The target is delta-aminolevulinic acid dehydratase.

Target sequence: MMDGRIGAIRDALDSEGFTDVSIVSYAAKYASSFYGPFRGALDSAPRETSRAPRDKKTYQMDPGNAREAIREAAADVDEGADMLLVKPGVPYLDIIRLLHESFYIPVAAYHVSGEYAMIKAAAQRGWIDEKQVVLETLLCLKRAGATSILTYYALEAAKWMQE

Starting minibinder: MTLDEVFERLEELEEEFVEEHLDDDDDDDDVQLMVVVDDDGVLGIAVSPEDGDPGPGRGLRFERDEDGEFTADEHEFIIVDNN

This is the structural model for those sequences.
Amino acid sequence: MMDGRIGAIRDALDSEGFTDVSIVSYAAKYASSFYGPFRGALDSAPRETSRAPRDKKTYQMDPGNAREAIREAAADVDEGADMLLVKPGVPYLDIIRLLHESFYIPVAAYHVSGEYAMIKAAAQRGWIDEKQVVLETLLCLKRAGATSILTYYALEAAKWMQE
Amino acid sequence: MTLDEVFERLEELEEEFVEEHLDDDDDDDDVQLMVVVDDDGVLGIAVSPEDGDPGPGRGLRFERDEDGEFTADEHEFIIVDNN
Repeated sequence: MMDGRIGAIRDALDSEGFTDVSIVSYAAKYASSFYGPFRGALDSAPRETSRAPRDKKTYQMDPGNAREAIREAAADVDEGADMLLVKPGVPYLDIIRLLHESFYIPVAAYHVSGEYAMIKAAAQRGWIDEKQVVLETLLCLKRAGATSILTYYALEAAKWMQE
Repeated sequence: MTLDEVFERLEELEEEFVEEHLDDDDDDDDVQLMVVVDDDGVLGIAVSPEDGDPGPGRGLRFERDEDGEFTADEHEFIIVDNN
């Protein structure tokens, strides 16, 4: 009997000859107020058909639950995941650290739209230095154990770090 | 390769990903970029479905040598939710 979705995906990939495709599994996707309608915060061409996250609550962990992340990650690793993903990022640095210390595969962090929007808004008002805060944020995620970071700042950060 | 060439390759990879995985009617906003960070900085950039939704992704992992030149490897991955 198939025990989980990752195992089924790994079996299908291997049977079709896609053995070099990496599997990034959500080990910890938290129910969060940091997922918001943020299209207006990203650019001047917003099309905001916010699909309410309530349709996805059955796939999200309670924010107060740290130990369930370990159980989920262990199952994911046993089933063949190549990387664990934690969402959101900064509010869950402790979870990133916990997974990093508990498992041998890399951890990725998702710096979500609400986290991006708070930096963008504060920077536009001149309250923070956008470049310095973004680079510090990415450093904190890396220090916690994330080797990969999903962020709406990806291109800007890549350019900033090469200077 | 130069840093400019790395970003040119990233643009090509983004276009290829959109053609392979999104309809012409989809917005370019349907992709998410990911940064791969090591001890010395960014090593790569990946394209994936927006908002981290389950689905395929492609990445360009690169490394900078002492002379400022880059080497790049392309990777495929898939984001999944395990229930």

All structures and effects on binding here are computed rather than measured, and reflect how a structure prediction model judges the interface.

The first candidate carries D24->P and I78->V on the binder; predicted affinity increases relative to the starting design. Strand residue 78 keeps its backbone hydrogen bonds to target S22 and V24 and still rests against I23, while loop position 24 has no lasting target contact in either form. Binder V35 gains packing with target I149, but the contacts do not clearly explain the improvement. This candidate becomes the parent.

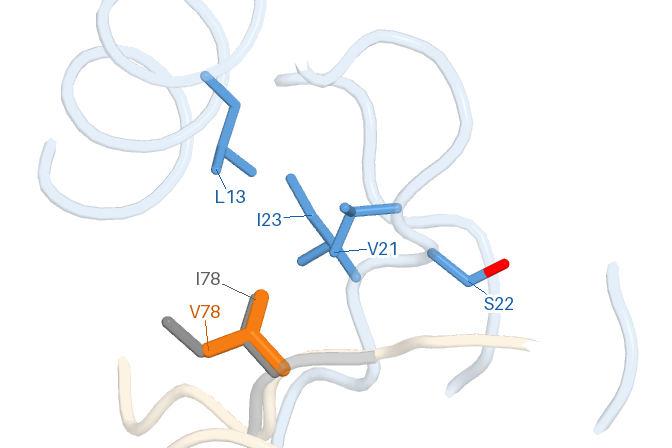
I78->V beside target V21, S22 and I23, with the old side chain in gray, the new one in orange and target residues in blue. The close-ups each come from a single predicted structure, whose polar contacts are dashed; a bond that most other predictions lack is treated as absent in the text.

With V35->L and G52->F, the modelled complex stays about as stable as before. Strand residue 35 trades its backbone hydrogen bond and packing with target I149 for contacts with T151, A154 and A158, and loop residue 52 loses its backbone bond to target Y26. The gains may offset the losses. The parent is kept.

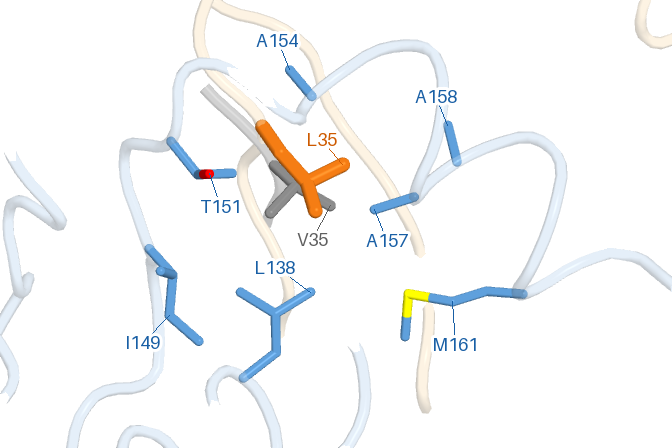
V35->L among target I149, T151, A154 and A158.

In the V80->L and D81->I candidate, the predicted bond with the target is far weaker than in the parent. Binder V80 normally pairs its backbone with target V24 and Y26 and nestles among I6, I9, I23 and S25, while neighboring D81 forms a salt bridge with target K29. The candidate cannot be placed reliably, so its contacts are unknown. Crowding by leucine and loss of the charge pair are both plausible causes, and neither substitution is kept.

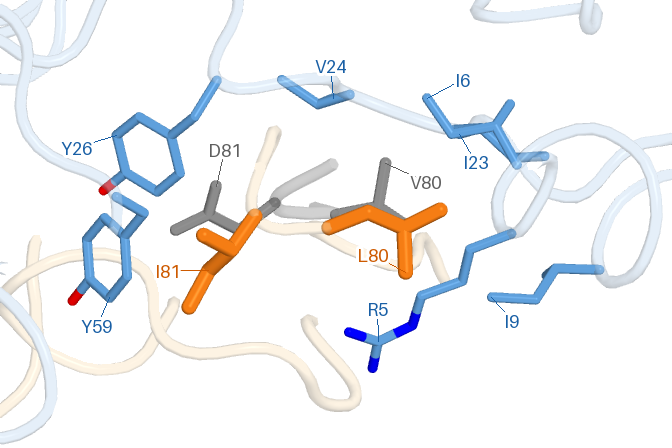
V80->L and D81->I with target I6, I9, I23, V24 and Y26.

When you put Q32->R and E76->L into the binder, predicted affinity for the target falls. Strand residue Q32 hydrogen-bonds to target Y110 and the T151 backbone, whereas arginine only grazes target Y152, and the binder shifts. Binder L76 keeps the backbone bond to target S22 and adds contact with V21, which makes position 32 the likelier cause. The parent stays.

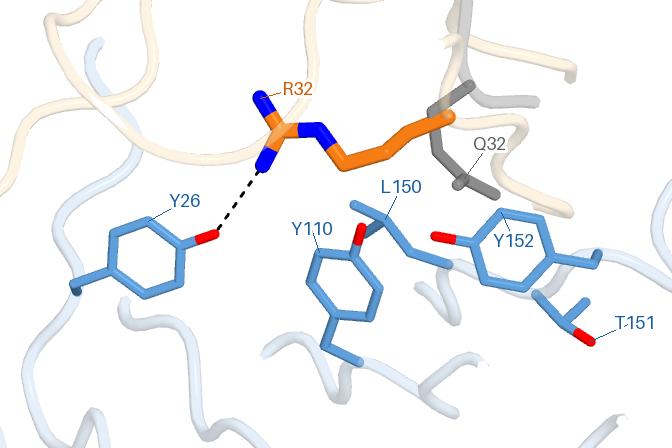
Q32->R near target Y110, L150, T151 and Y152.

The computed outcome of G52->S and D53->N for engagement of the target is essentially no change. This binder loop gives up a backbone bond to target Y26 and a salt bridge with K56, leaving N53 just brushing target R5 in a shifted pose. Those loop contacts seem dispensable, or are offset by new ones elsewhere. Neither substitution is carried forward.

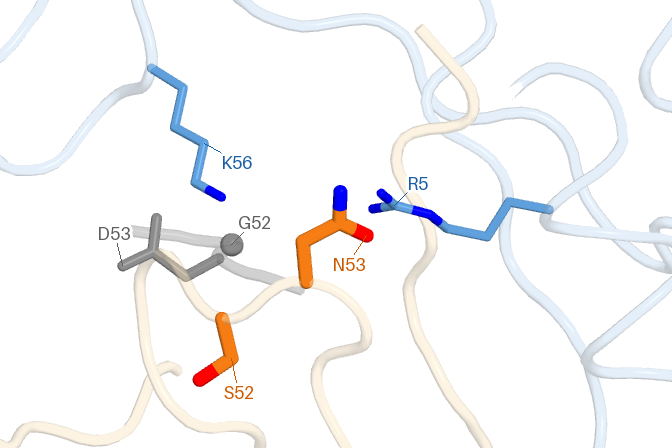
G52->S and D53->N near target R5 and K56, with the old binder overlaid on the new pose.

Should L3->A and F62->L be made, recognition of the target is expected to deteriorate. Binder helix residue L3 lies against target Q162, and strand residue F62 lightly meets it. Neither smaller replacement holds a contact, and the binder moves, suggesting that bulk here helps seat it against the target helix. The parent is retained.

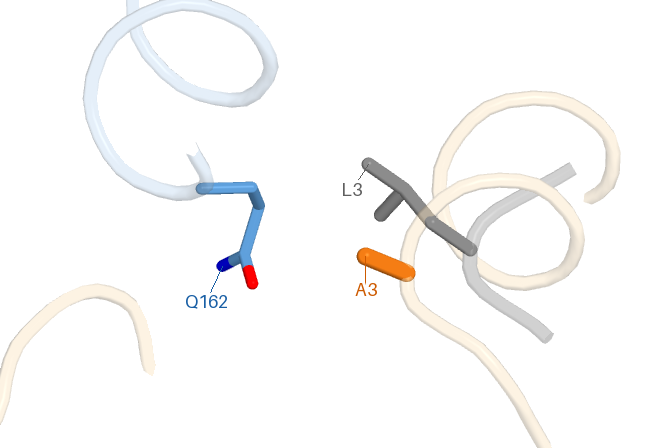
L3->A next to target Q162.

The next candidate carries V37->T and E76->R; predicted affinity roughly matches the parent's. Both strand positions keep their backbone bonds, to target T147 and S22 respectively. Side chain 37 exchanges target K142 for M161, and R76 adds contact with target V21. Backbone pairing may matter more than side-chain identity at these sites. The parent is unchanged.

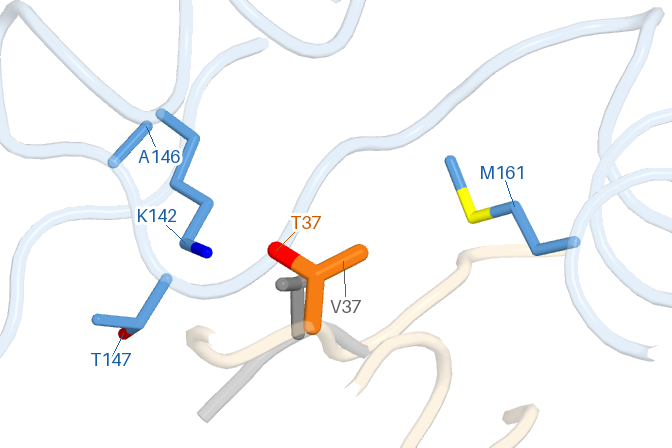
V37->T with target K142, T147 and M161.

Owing to F7->Y and D28->Y, the modelled complex weakens. Binder helix residue F7 lies across target L155, A158 and K159. Tyrosine adds hydrogen bonds to the backbone of L155 and K159 but loses A158, while binder loop position 28 makes no stable contact either way. A hydroxyl may be a poor trade for nonpolar packing, though its effect is not isolated. Both substitutions are dropped.

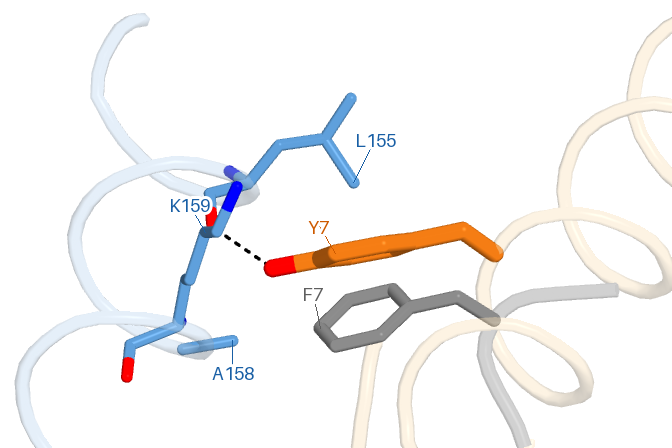
F7->Y against target L155, A158 and K159.

In the Q32->Y and F70->K candidate, predicted binding is weaker than in the parent. Binder Y32 hydrogen-bonds to target R39 instead of Y110 and T151, and strand position 70 loses a faint contact with target Q162. The pose changes, and binder L33 loses its backbone pairing with target T151. As with arginine, a larger residue at 32 may unsettle the strand. The parent stands.

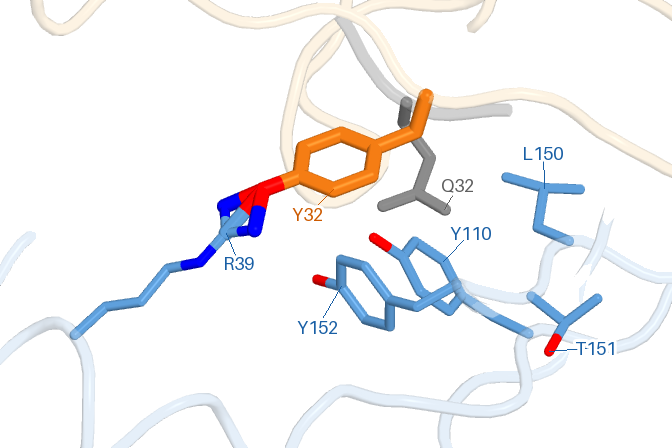
Q32->Y among target R39, Y110, T151 and Y152.

When you put V35->I and V36->Q into the binder, predicted affinity rises. Binder I35 keeps its backbone bond and packing with target I149 and also reaches T151 and A154, while position 36 still only skims target T147 and S148. Unlike the earlier leucine, isoleucine adds bulk while keeping valine's strand-favoring beta branch, which may explain the gain, although the substitutions are not tested separately. This candidate becomes the parent.

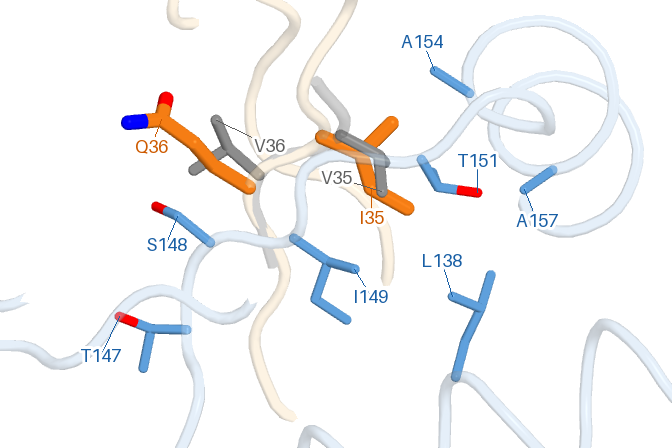
V35->I and V36->Q along target T147, S148, I149, T151 and A154.

The computed outcome of L10->Y and P49->L for engagement of the target is an improvement. Binder helix residue L10 hardly reaches target L155, whereas the larger tyrosine settles against it. Strand position 49 has no persistent contact before or after. Elsewhere, binder D53 gains a salt bridge and a backbone hydrogen bond with target R5, while binder Q32 and I35 lose their contacts with target T151. Better coverage of L155 and the new loop contacts could both contribute. Both substitutions pass into the parent.

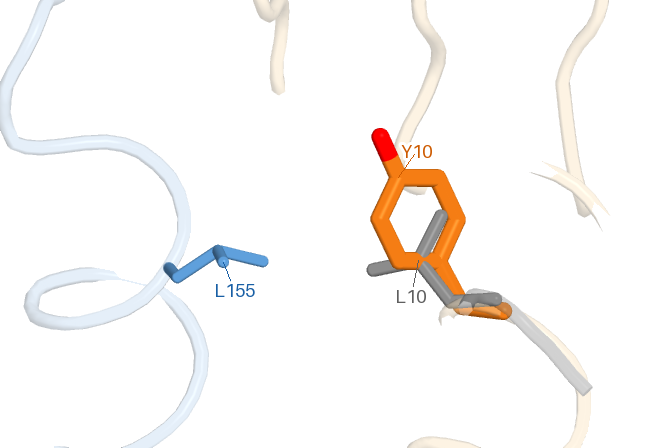
L10->Y beside target L155.

Should M34->I and F77->V be made, recognition of the target is predicted to deteriorate. Binder M34 spans target S148, I149 and L150, but isoleucine meets only L150. Binder F77 covers target S22 and V24, but valine meets only S22. Both strands lose side-chain reach, which probably accounts for the decline. The parent is kept.

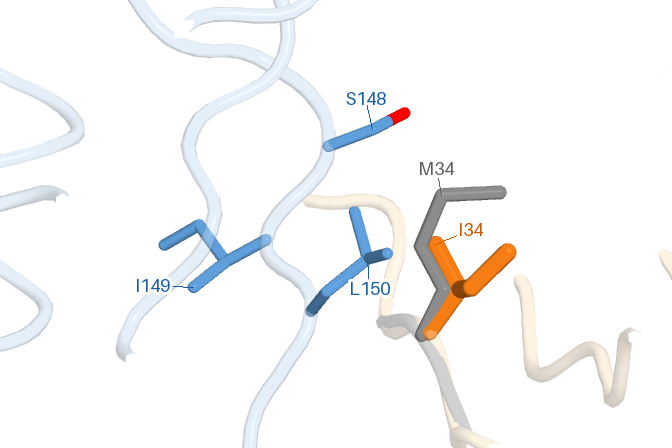
M34->I over target S148, I149 and L150.

This candidate places D27->N and M34->L on the binder; predicted affinity decreases relative to the parent. Loop position 27 has no regular target contact in either form. Leucine at 34, like isoleucine, retains only target L150, and binder R64 loses its hydrogen bond to target Q162. The recurring loss suggests that long, flexible methionine fits this surface better than branched residues do. Neither substitution is adopted.

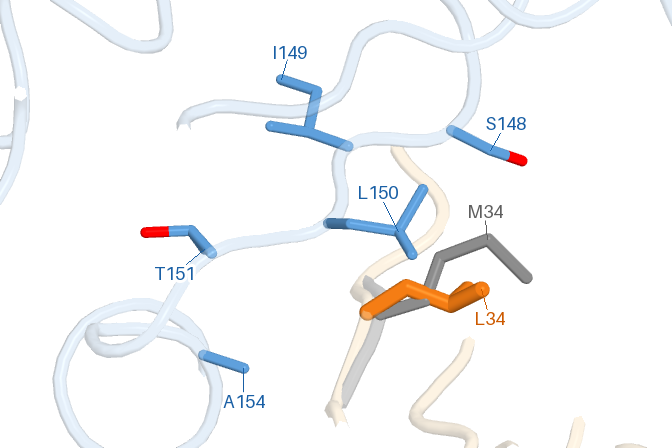
M34->L with target S148, I149, L150 and T151.

With F7->L and N82->E, the modelled complex holds about as well as before. Binder L7 keeps contact with target K159 but not A158. Loop residue N82 touches target I6 and hydrogen-bonds to D76, whereas glutamate brings a negative charge close to target E72, D76 and E79. These changes look unfavorable, but added packing by binder I35 and D81 may compensate. The parent remains.

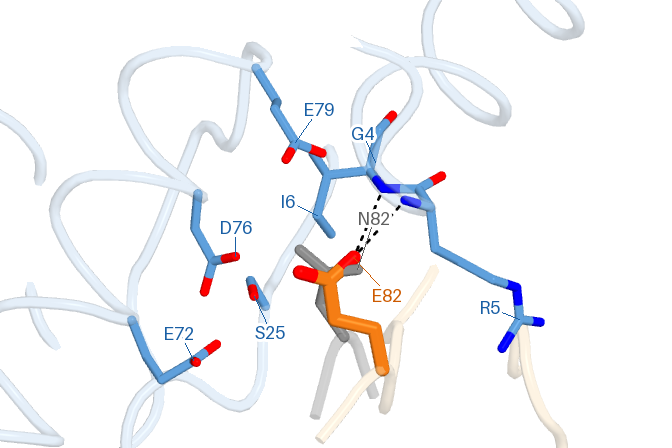
N82->E near target I6, E72, D76 and E79.

In the F7->N and P54->K candidate, the predicted bond with the target is much weaker than in the parent. Binder N7 leaves target A158 and K159 and only grazes Q162, while binder Y10 and I45 lose their hold on target L155 and A158 respectively. In the binder loop, a proline that lightly meets target R5 and I9 becomes a positive charge near R5. Lost hydrophobic packing and charge repulsion may both contribute, and the substitutions are discarded.

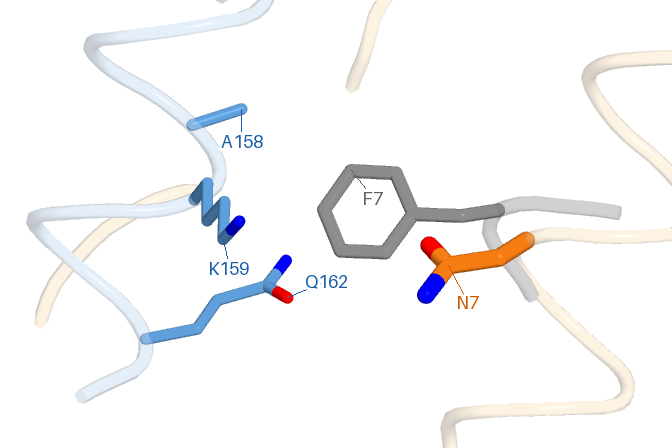
F7->N beside target A158, K159 and Q162.

The best design overall carries L10->Y, D24->P, V35->I, V36->Q, P49->L and I78->V. Its interface is modelled with confidence, and it is predicted to bind far better than the starting design.

Final sequence: MTLDEVFERYEELEEEFVEEHLDPDDDDDDVQLMIQVDDDGVLGIAVSLEDGDPGPGRGLRFERDEDGEFTADEHEFVIVDNN

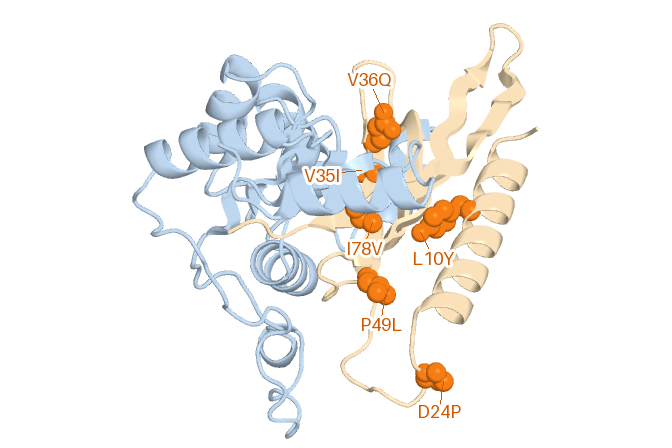
The whole final complex, with the target in pale blue, the binder in pale orange and side chains that differ from the start as orange spheres.

The predictions favor a binder that pairs its strands with the target's: binder L33, I35 and V37 along target T151, I149 and T147, and binder E76, V78 and V80 along target S22, V24 and Y26. Because substitutions come in pairs, individual side-chain preferences are inferences. They point to beta-branched residues at binder 35, 78 and 80, methionine at 34, a large nonpolar residue at 77, and glutamine at 32 to hydrogen-bond with target Y110. Against the target helix from L155 to Q162, they favor bulky, largely nonpolar side chains such as binder L3, F7 and Y10. Binder aspartates 39, 53 and 81 complement target K142, R5 and K29.

The changes to avoid, by these predictions, are arginine or tyrosine at binder 32, branched residues at 34, asparagine or tyrosine at 7, trimming 3 or 77, adding positive charge near target R5, and enlarging binder 80 while removing the acid at 81.